The starting design was a 119-residue nanobody that sat against a helical face of the target, a nucleocapsid protein or one domain of it, using all three CDR loops.

Target sequence: MSHIDRMQVELRDLTDKIVALDSFIGGSPIFPQLEFAQQELMVQQLDAMKAYQLILSARIDLAIETE

Starting nanobody: QVQLQESGGGLVQPGGSLRLSCAASGFTFSKRWMYWVRQAPEKGLEWVSTILPDADYTYYKDSVKGRFTVSRDNAKNTLYLQMNSLKPEDAAQYYCARLYASLSSEGYRGQGTQVTVSS

The two are predicted to dock like this:
């Protein structure tokens, strides 16, 4: 499996987790029942995951461009 | 040079449909993750949909799931967004993008196409 292929798999796995967390925050009846501190930390976690996703996607794009 | 050109926007009634197209050139379209994003007046860019090089893998913002369908034709270097059951909140300038929208430089996003939903 090439380096680019490994990064693509990593991005897909990350994207799946982002979508799942975002859906939980936005749609689960359990989320508003959590302590406010936990709710805030989960929103921050989602933001961190999106920042990672952004950088990883740019790295993949650069790697494909320089092939 | 990288070029992306969106088309297919217009004015529709609530419940109507539009099909957006994005013609890509200047890069290896078939190897890239492609994105639809949108921007309403005085709002930031909002992610709508993602499609992988393998067109069977797609992602959607929750509010558009079941109404919008992203697709691609790698032989024609073209990205599509079928928008059904349109709502007033879907009205925006729609862009296709080669990179995830929040990193967007103008060289990786087209000029956009306007979708207006009137009551």
């Amino acid at each position: 499996m090439s380096h680019i292929d490994r990064m693509q798999v990593e991005l897909r796995d990350l994207t799946d987790k982002i979508v799942a967390l975002d859906s939980f925050i936005g749609g689960s009846p359990i989320f508003p029942q959590l302590e406010f501190a936990q709710q805030e930390l989960m929103v921050q976690q989602l933001d961190a995951m999106k920042a990672y996703q952004l950088i990883l996607s740019a790295r993949i794009d650069l790697a494909i461009e320089t092939e | 040079q990288v070029q992306l050109q969106e088309s297919g926007g217009g004015l529709v009634q609530p419940g109507g449909s539009l099909r957006l197209s994005c013609a890509a050139s200047g890069f290896t379209f078939s190897k890239r993750w492609m994105y639809w994003v949108r921007q309403a007046p005085e709002k930031g860019l909002e992610w709508v949909s993602t499609i992988l090089p393998d067109a069977d893998y797609t992602y959607y913002k929750d509010s558009v799931k079941g109404r919008f369908t992203v697709s691609r034709d790698n032989a024609k270097n073209t990205l599509y967004l079928q928008m059904n059951s349109l709502k007033p909140e879907d009205a925006a300038q729609y862009y296709c993008a080669r990179l995830y929208a929040s990193l967007s430089s103008e060289g990786y996003r087209g000029q956009g196409t306007q979708v207006t939903v009137s009551s």

With each chain numbered sequentially, binder Arg32 and Arg98 formed salt bridges with target Asp61 and Glu65, while binder Leu99 and Tyr100 lay along the same helix. On another helix, binder Trp33 and Tyr59 hydrogen-bonded to target Gln8 and Asp16, respectively. All structures and outcomes here were computed, and none was confirmed by experiment.

The first variant, p.Leu99Asn with p.Ser104Arg, was classified as reducing predicted affinity. Asn99 hydrogen-bonded to target Asp61 and Arg104 reached target Leu54, but binder Lys31 lost its contact with target Ile64 and its salt bridge to target Glu67. Those losses may have outweighed the gains, and the starting design was kept.

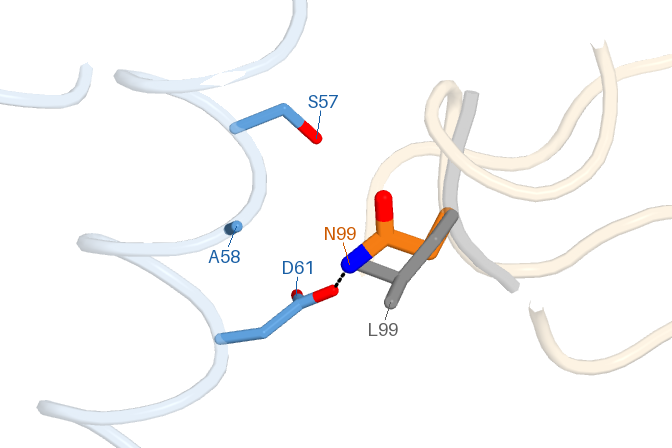
Binder p.Leu99Asn, with the old side chain gray, the new one orange, and target Ser57, Ala58 and Asp61 blue. These views use one predicted model apiece and draw its polar contacts as dashes; the text follows the consensus of the predictions, so the two can differ.

Modelling p.Arg32His, p.Leu99Asn and p.Tyr100Leu together suggested far better binding. His32 replaced the arginine's salt bridges with hydrogen bonds to target Asp61 and Glu65. Asn99 bonded to the same aspartate and settled against target Ser57 and Ala58, while Leu100 kept the tyrosine's contacts and added a backbone hydrogen bond to target Ser57. Smaller side chains plausibly let the loops sit closer, although no single mutation could be credited. All three were carried forward.

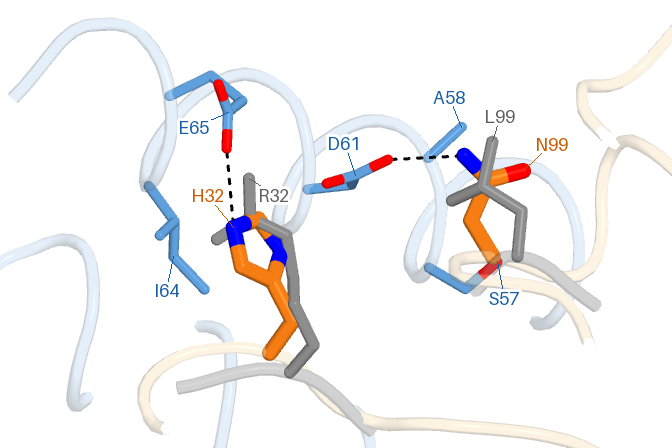
Binder p.Arg32His and p.Leu99Asn beside target Ser57, Asp61 and Glu65.

After p.Phe27Val, p.Tyr35Gln and p.Arg98Leu, predicted affinity was far lower than for the best design so far. Binder positions 27 and 35 had only grazed the target, so the likeliest cause was that uncharged Leu98 could not keep the salt bridges to target Asp61 and Glu65.

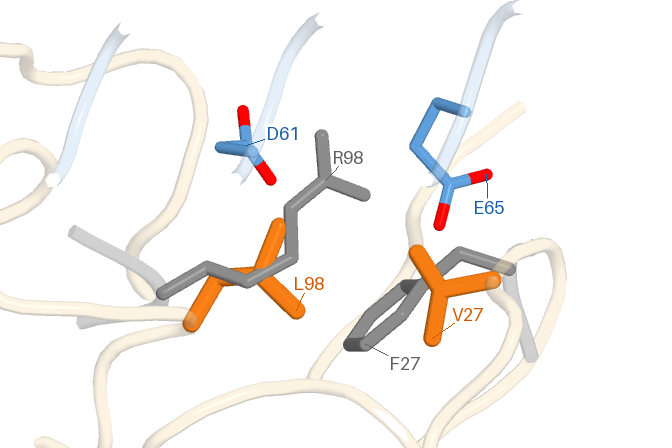
Binder p.Arg98Leu and p.Phe27Val with target Asp61 and Glu65.

Combining p.Phe27Met, p.Tyr35Asn and p.Leu52Tyr was a large loss for predicted binding. Tyr52 gained packing against target Arg12, but binder positions 27 and 35 lost their faint contacts, and binder Arg98 and Asn99 gave up some packing. The replaced aromatic rings may have supported the loops.

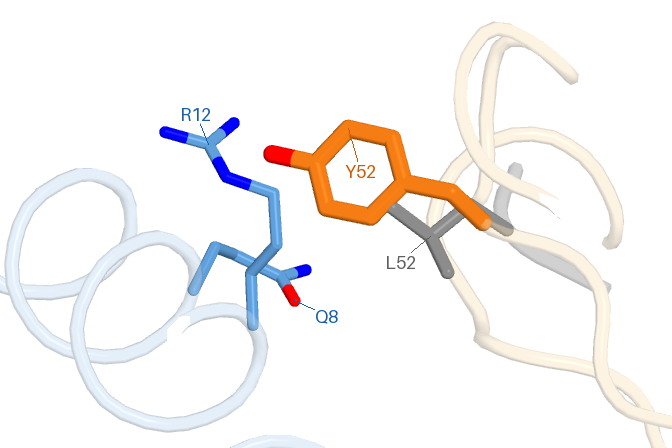
Binder p.Leu52Tyr near target Gln8 and Arg12.

All told, the variant with p.Ser104Arg and p.Gly107Ala was predicted to bind more strongly. Arg104 rested on target Leu54, which serine had only brushed, perhaps using the hydrocarbon portion of its long side chain. Ala107 made no stable contact, though an indirect contribution remained possible. Both mutations joined the best design so far.

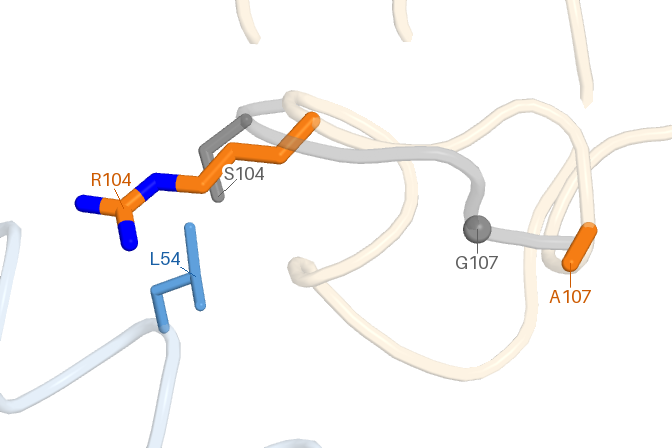
Binder p.Ser104Arg and p.Gly107Ala with target Leu54.

Against this new reference, p.His32Ile with p.Tyr59Lys was classified as sharply reducing predicted affinity. Ile32 still touched target Ile64, but its side chain could not hydrogen-bond to target Asp61 and Glu65. A new salt bridge from Lys59 to target Asp16 evidently did not compensate.

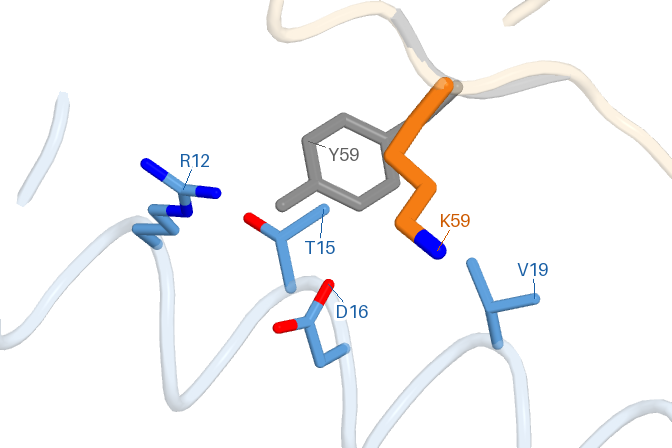
Binder p.Tyr59Lys beside target Thr15, Asp16 and Val19.

Modelling p.Phe27Tyr, p.Leu100Val and p.Arg104Asn suggested much poorer binding. Val100 kept target Leu54 but lost target Gln53 and Ser57, including the backbone hydrogen bond, and Asn104 scarcely reached that leucine. Both side chains were probably too short, while Tyr27 remained peripheral.

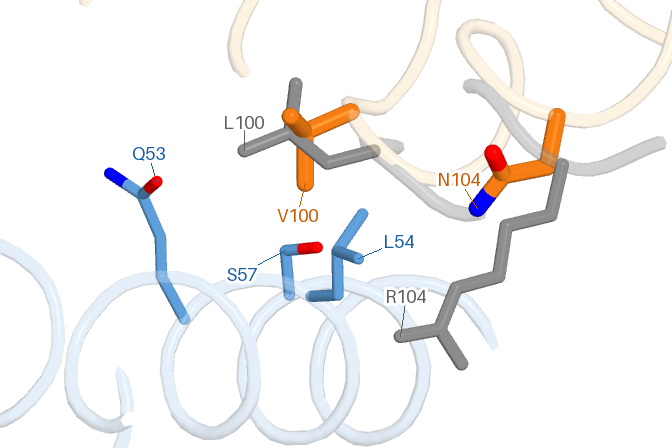
Binder p.Leu100Val and p.Arg104Asn with target Gln53, Leu54 and Ser57.

After p.Tyr57Asp and p.Tyr59His, computed affinity was much lower. Asp57 formed a salt bridge with target Arg12, and His59 preserved the hydrogen bond to target Asp16. These local contacts did not explain the decline, although elsewhere binder His32 lost its bond to target Glu65.

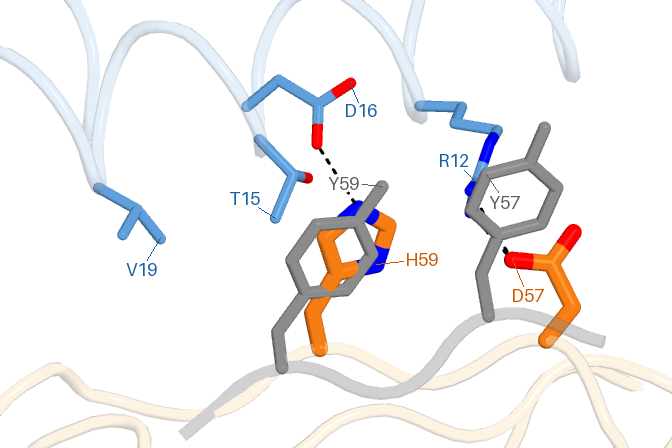
Binder p.Tyr59His and p.Tyr57Asp near target Arg12, Thr15 and Asp16.

Pairing p.Trp33Asp with p.Asn99Lys was a heavy loss for predicted binding, and the nanobody could not be placed reliably. Trp33 had covered target Gln8, Leu11 and Arg12, a surface that a small, charged aspartate would presumably fill poorly. Losing binder Asn99 may also have mattered.

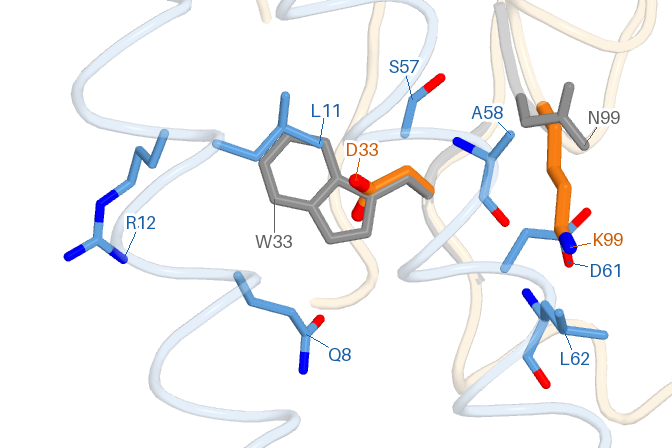
Binder p.Asn99Lys and p.Trp33Asp, laid onto the earlier design's pose, with target Gln8, Leu11, Arg12 and Asp61.

Overall, the variant with p.Trp33Met and p.Leu100His was expected to bind far more weakly. Its position was too uncertain for contacts to be read. Methionine, though hydrophobic, lacked the broad ring and hydrogen-bond donor of tryptophan, and histidine was more polar than the leucine it replaced.

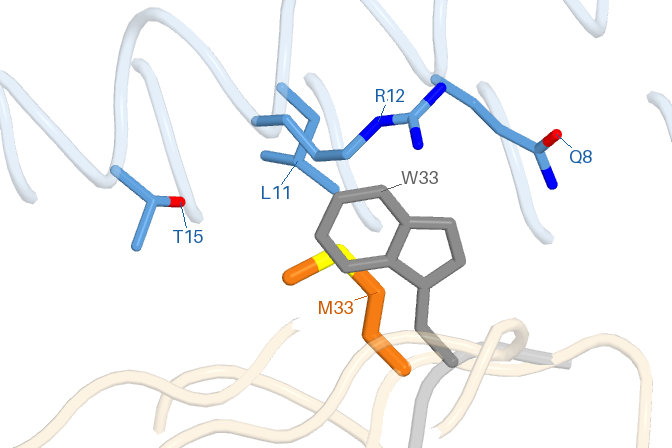
Binder p.Trp33Met with target Gln8, Leu11 and Arg12.

The combination of p.His32Tyr, p.Pro53Gln and p.Tyr59Glu was classified as greatly reducing predicted affinity. Tyr32 retained the histidine's packing without its hydrogen bonds, and binder Gln53 stayed marginal. Glu59 placed a negative charge near target Asp16, probably replacing a hydrogen bond with repulsion.

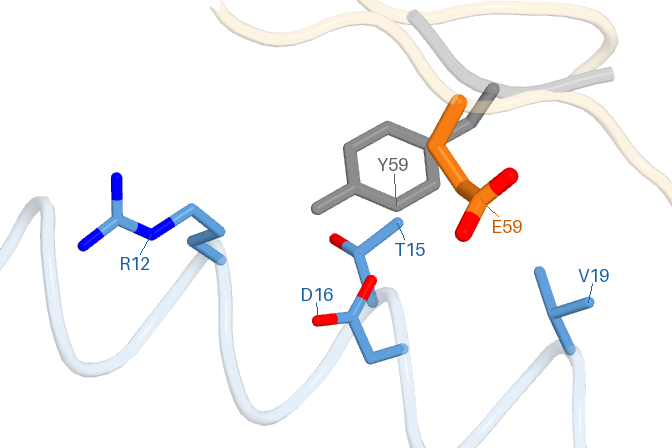
Binder p.Tyr59Glu beside target Thr15, Asp16 and Val19.

Modelling p.Lys31Thr with p.Tyr35Arg suggested far poorer binding and yielded no trustworthy arrangement of the complex. Lys31 had leaned on target Ile64, and Tyr35 had skimmed target Leu11 and Ser57. These modest contacts left the size of the effect unexplained.

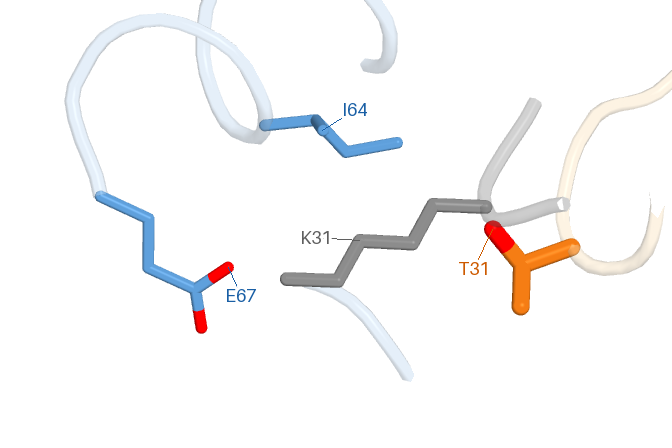
Binder p.Lys31Thr with target Ile64 and Glu67.

After p.His32Thr, p.Asn99Leu and p.Arg104Ser, predicted affinity was far lower. Thr32 and Ser104 made no lasting contact, Leu99 touched target Asp61 without hydrogen-bonding, and binder Leu100 lost its backbone bond to target Ser57. Much of the polar network on that helix was gone.

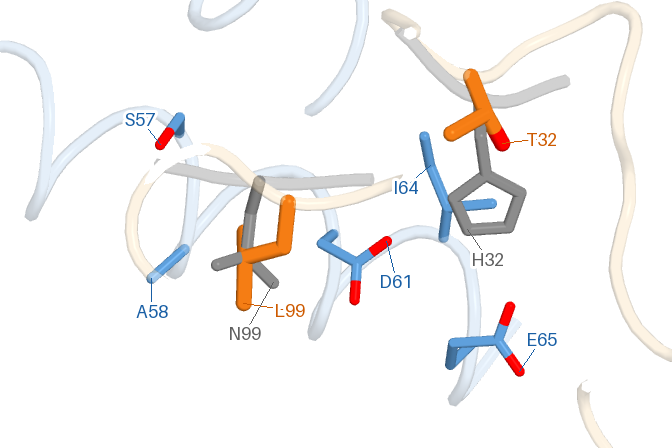
Binder p.Asn99Leu and p.His32Thr near target Ser57, Asp61 and Glu65.

Together, p.His32Thr and p.Tyr57Lys were a large loss for computed binding. Thr32 seemed too short to bridge target Asp61 and Glu65. Lys57 still lay against target Arg12, and a new salt bridge from binder Asp56 to that arginine did not rescue the variant.

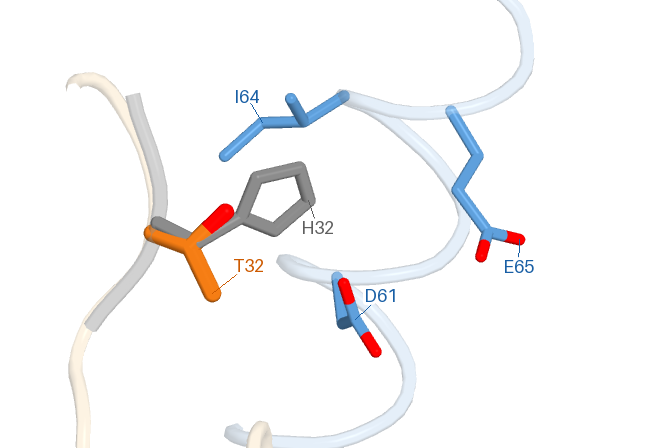
Binder p.His32Thr with target Asp61, Ile64 and Glu65.

All told, the variant restoring two starting residues, p.Asn99Leu and p.Leu100Tyr, was predicted to bind much more weakly. Leu99 kept the packing but not the hydrogen bond to target Asp61, and Tyr100 held only target Leu54. Since binder His32 was still present, this CDR3 pair appeared important in its own right.

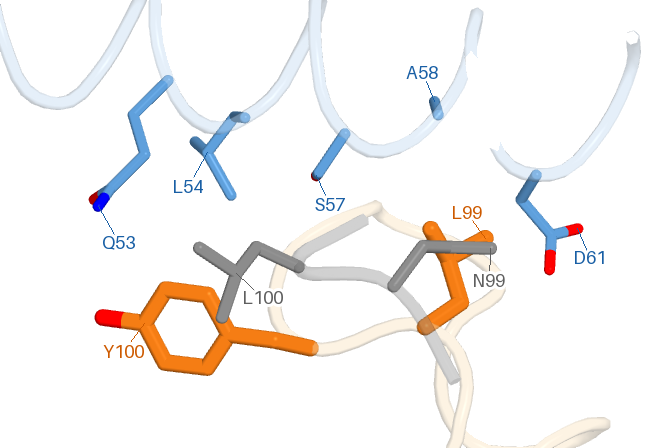
Binder p.Asn99Leu and p.Leu100Tyr beside target Leu54, Ser57 and Asp61.

The variant carrying p.Lys31Glu, p.Trp33Ile and p.Asn99Leu was classified as strongly reducing predicted affinity. No dependable complex emerged. The mutations removed hydrogen-bond partners of target Gln8 and Asp61 and introduced a carboxylate near the target's acidic end, any of which could have contributed.

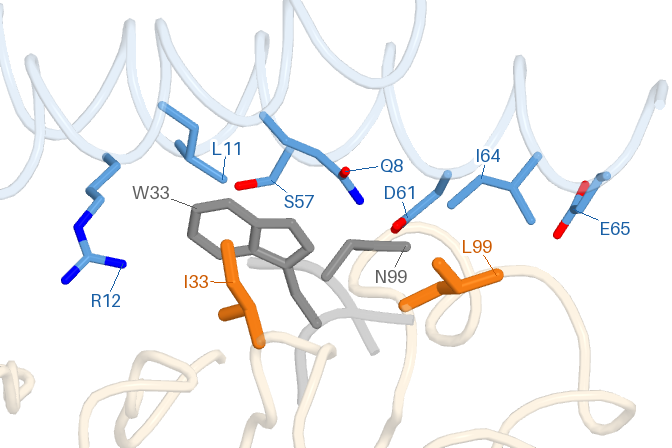
Binder p.Trp33Ile and p.Asn99Leu with target Gln8, Leu11, Arg12 and Asp61.

Modelling p.His32Trp, p.Trp33Thr and p.Arg98Lys suggested much poorer binding, again with the placement unresolved. Lys98 conserved the positive charge, but altering contacts to both target helices at once was apparently too disruptive.

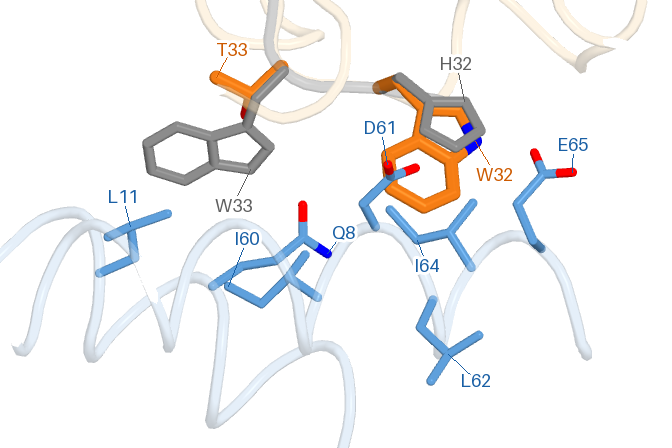
Binder p.His32Trp and p.Trp33Thr, laid onto the earlier design's pose, with target Gln8, Leu11, Asp61 and Glu65.

After p.Lys31Ile, p.Leu100Gln and p.Ala101Leu, expected affinity was far lower. Ile31 and Gln100 kept their predecessors' contacts, and Leu101 added packing against target Leu54 and Ala58. However, binder Trp33 lost its hold on target Gln8, possibly because the added bulk disturbed the fit.

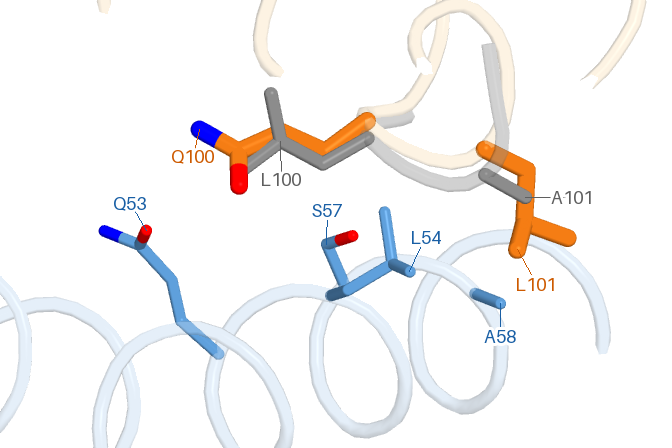
Binder p.Leu100Gln and p.Ala101Leu near target Gln53, Leu54, Ser57 and Ala58.

Combining p.Lys31Ile with p.Tyr59Arg was a major loss for predicted binding. Arg59 formed a salt bridge with target Asp16, but the nanobody shifted and Ile31 hardly met target Ile64. Binder His32 and Trp33 lost their hydrogen bonds to target Glu65 and Gln8, which probably cost more than the new bridge supplied.

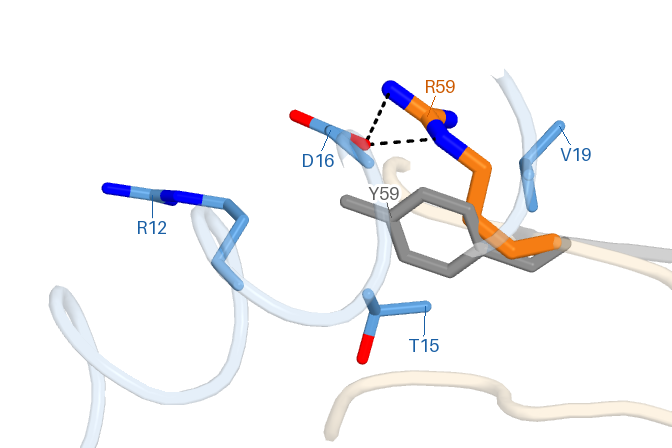
Binder p.Tyr59Arg beside target Arg12, Thr15 and Asp16.

The best design overall carried p.Arg32His, p.Leu99Asn, p.Tyr100Leu, p.Ser104Arg and p.Gly107Ala. Its interface was modelled with confidence, and its predicted binding far exceeded that of the starting design.

Final nanobody: QVQLQESGGGLVQPGGSLRLSCAASGFTFSKHWMYWVRQAPEKGLEWVSTILPDADYTYYKDSVKGRFTVSRDNAKNTLYLQMNSLKPEDAAQYYCARNLASLRSEAYRGQGTQVTVSS

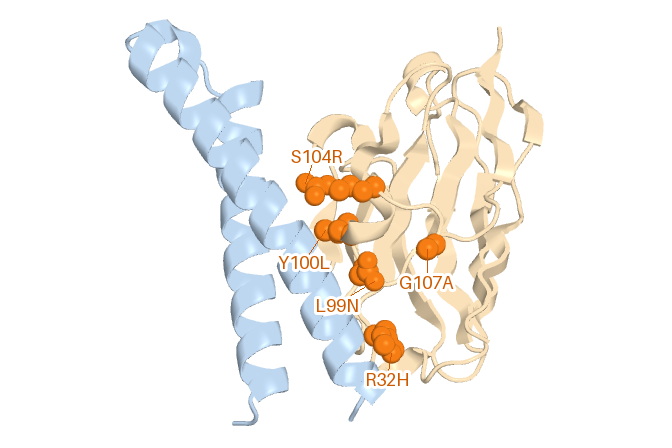
The final complex, with the target pale blue, the binder pale orange and side chains that differ from the start as orange spheres.

The predictions favored a binder that met target Asp61 and Glu65 with a positive Arg98 and compact hydrogen-bonding side chains, His32 and Asn99. Further along that helix, they favored binder Leu100 against target Gln53, Leu54 and Ser57, with the long Arg104 also reaching the leucine. On the other helix, they favored aromatic binder residues: Trp33 over target Gln8, Leu11 and Arg12, Tyr57 against that arginine, and Tyr59 at target Thr15 and Asp16.

The clearest change to avoid was replacing binder Trp33, since every variant lacking it lost a reliable placement. Variants that put a charge at binder position 57 or 59, or replaced binder Lys31 or Tyr35, also fared poorly, even where a new salt bridge formed. Because mutations always came in groups, these preferences remained inferences, and context mattered: binder Asn99 and Arg104 lowered predicted binding when added together to the starting design, yet both belonged to the best one.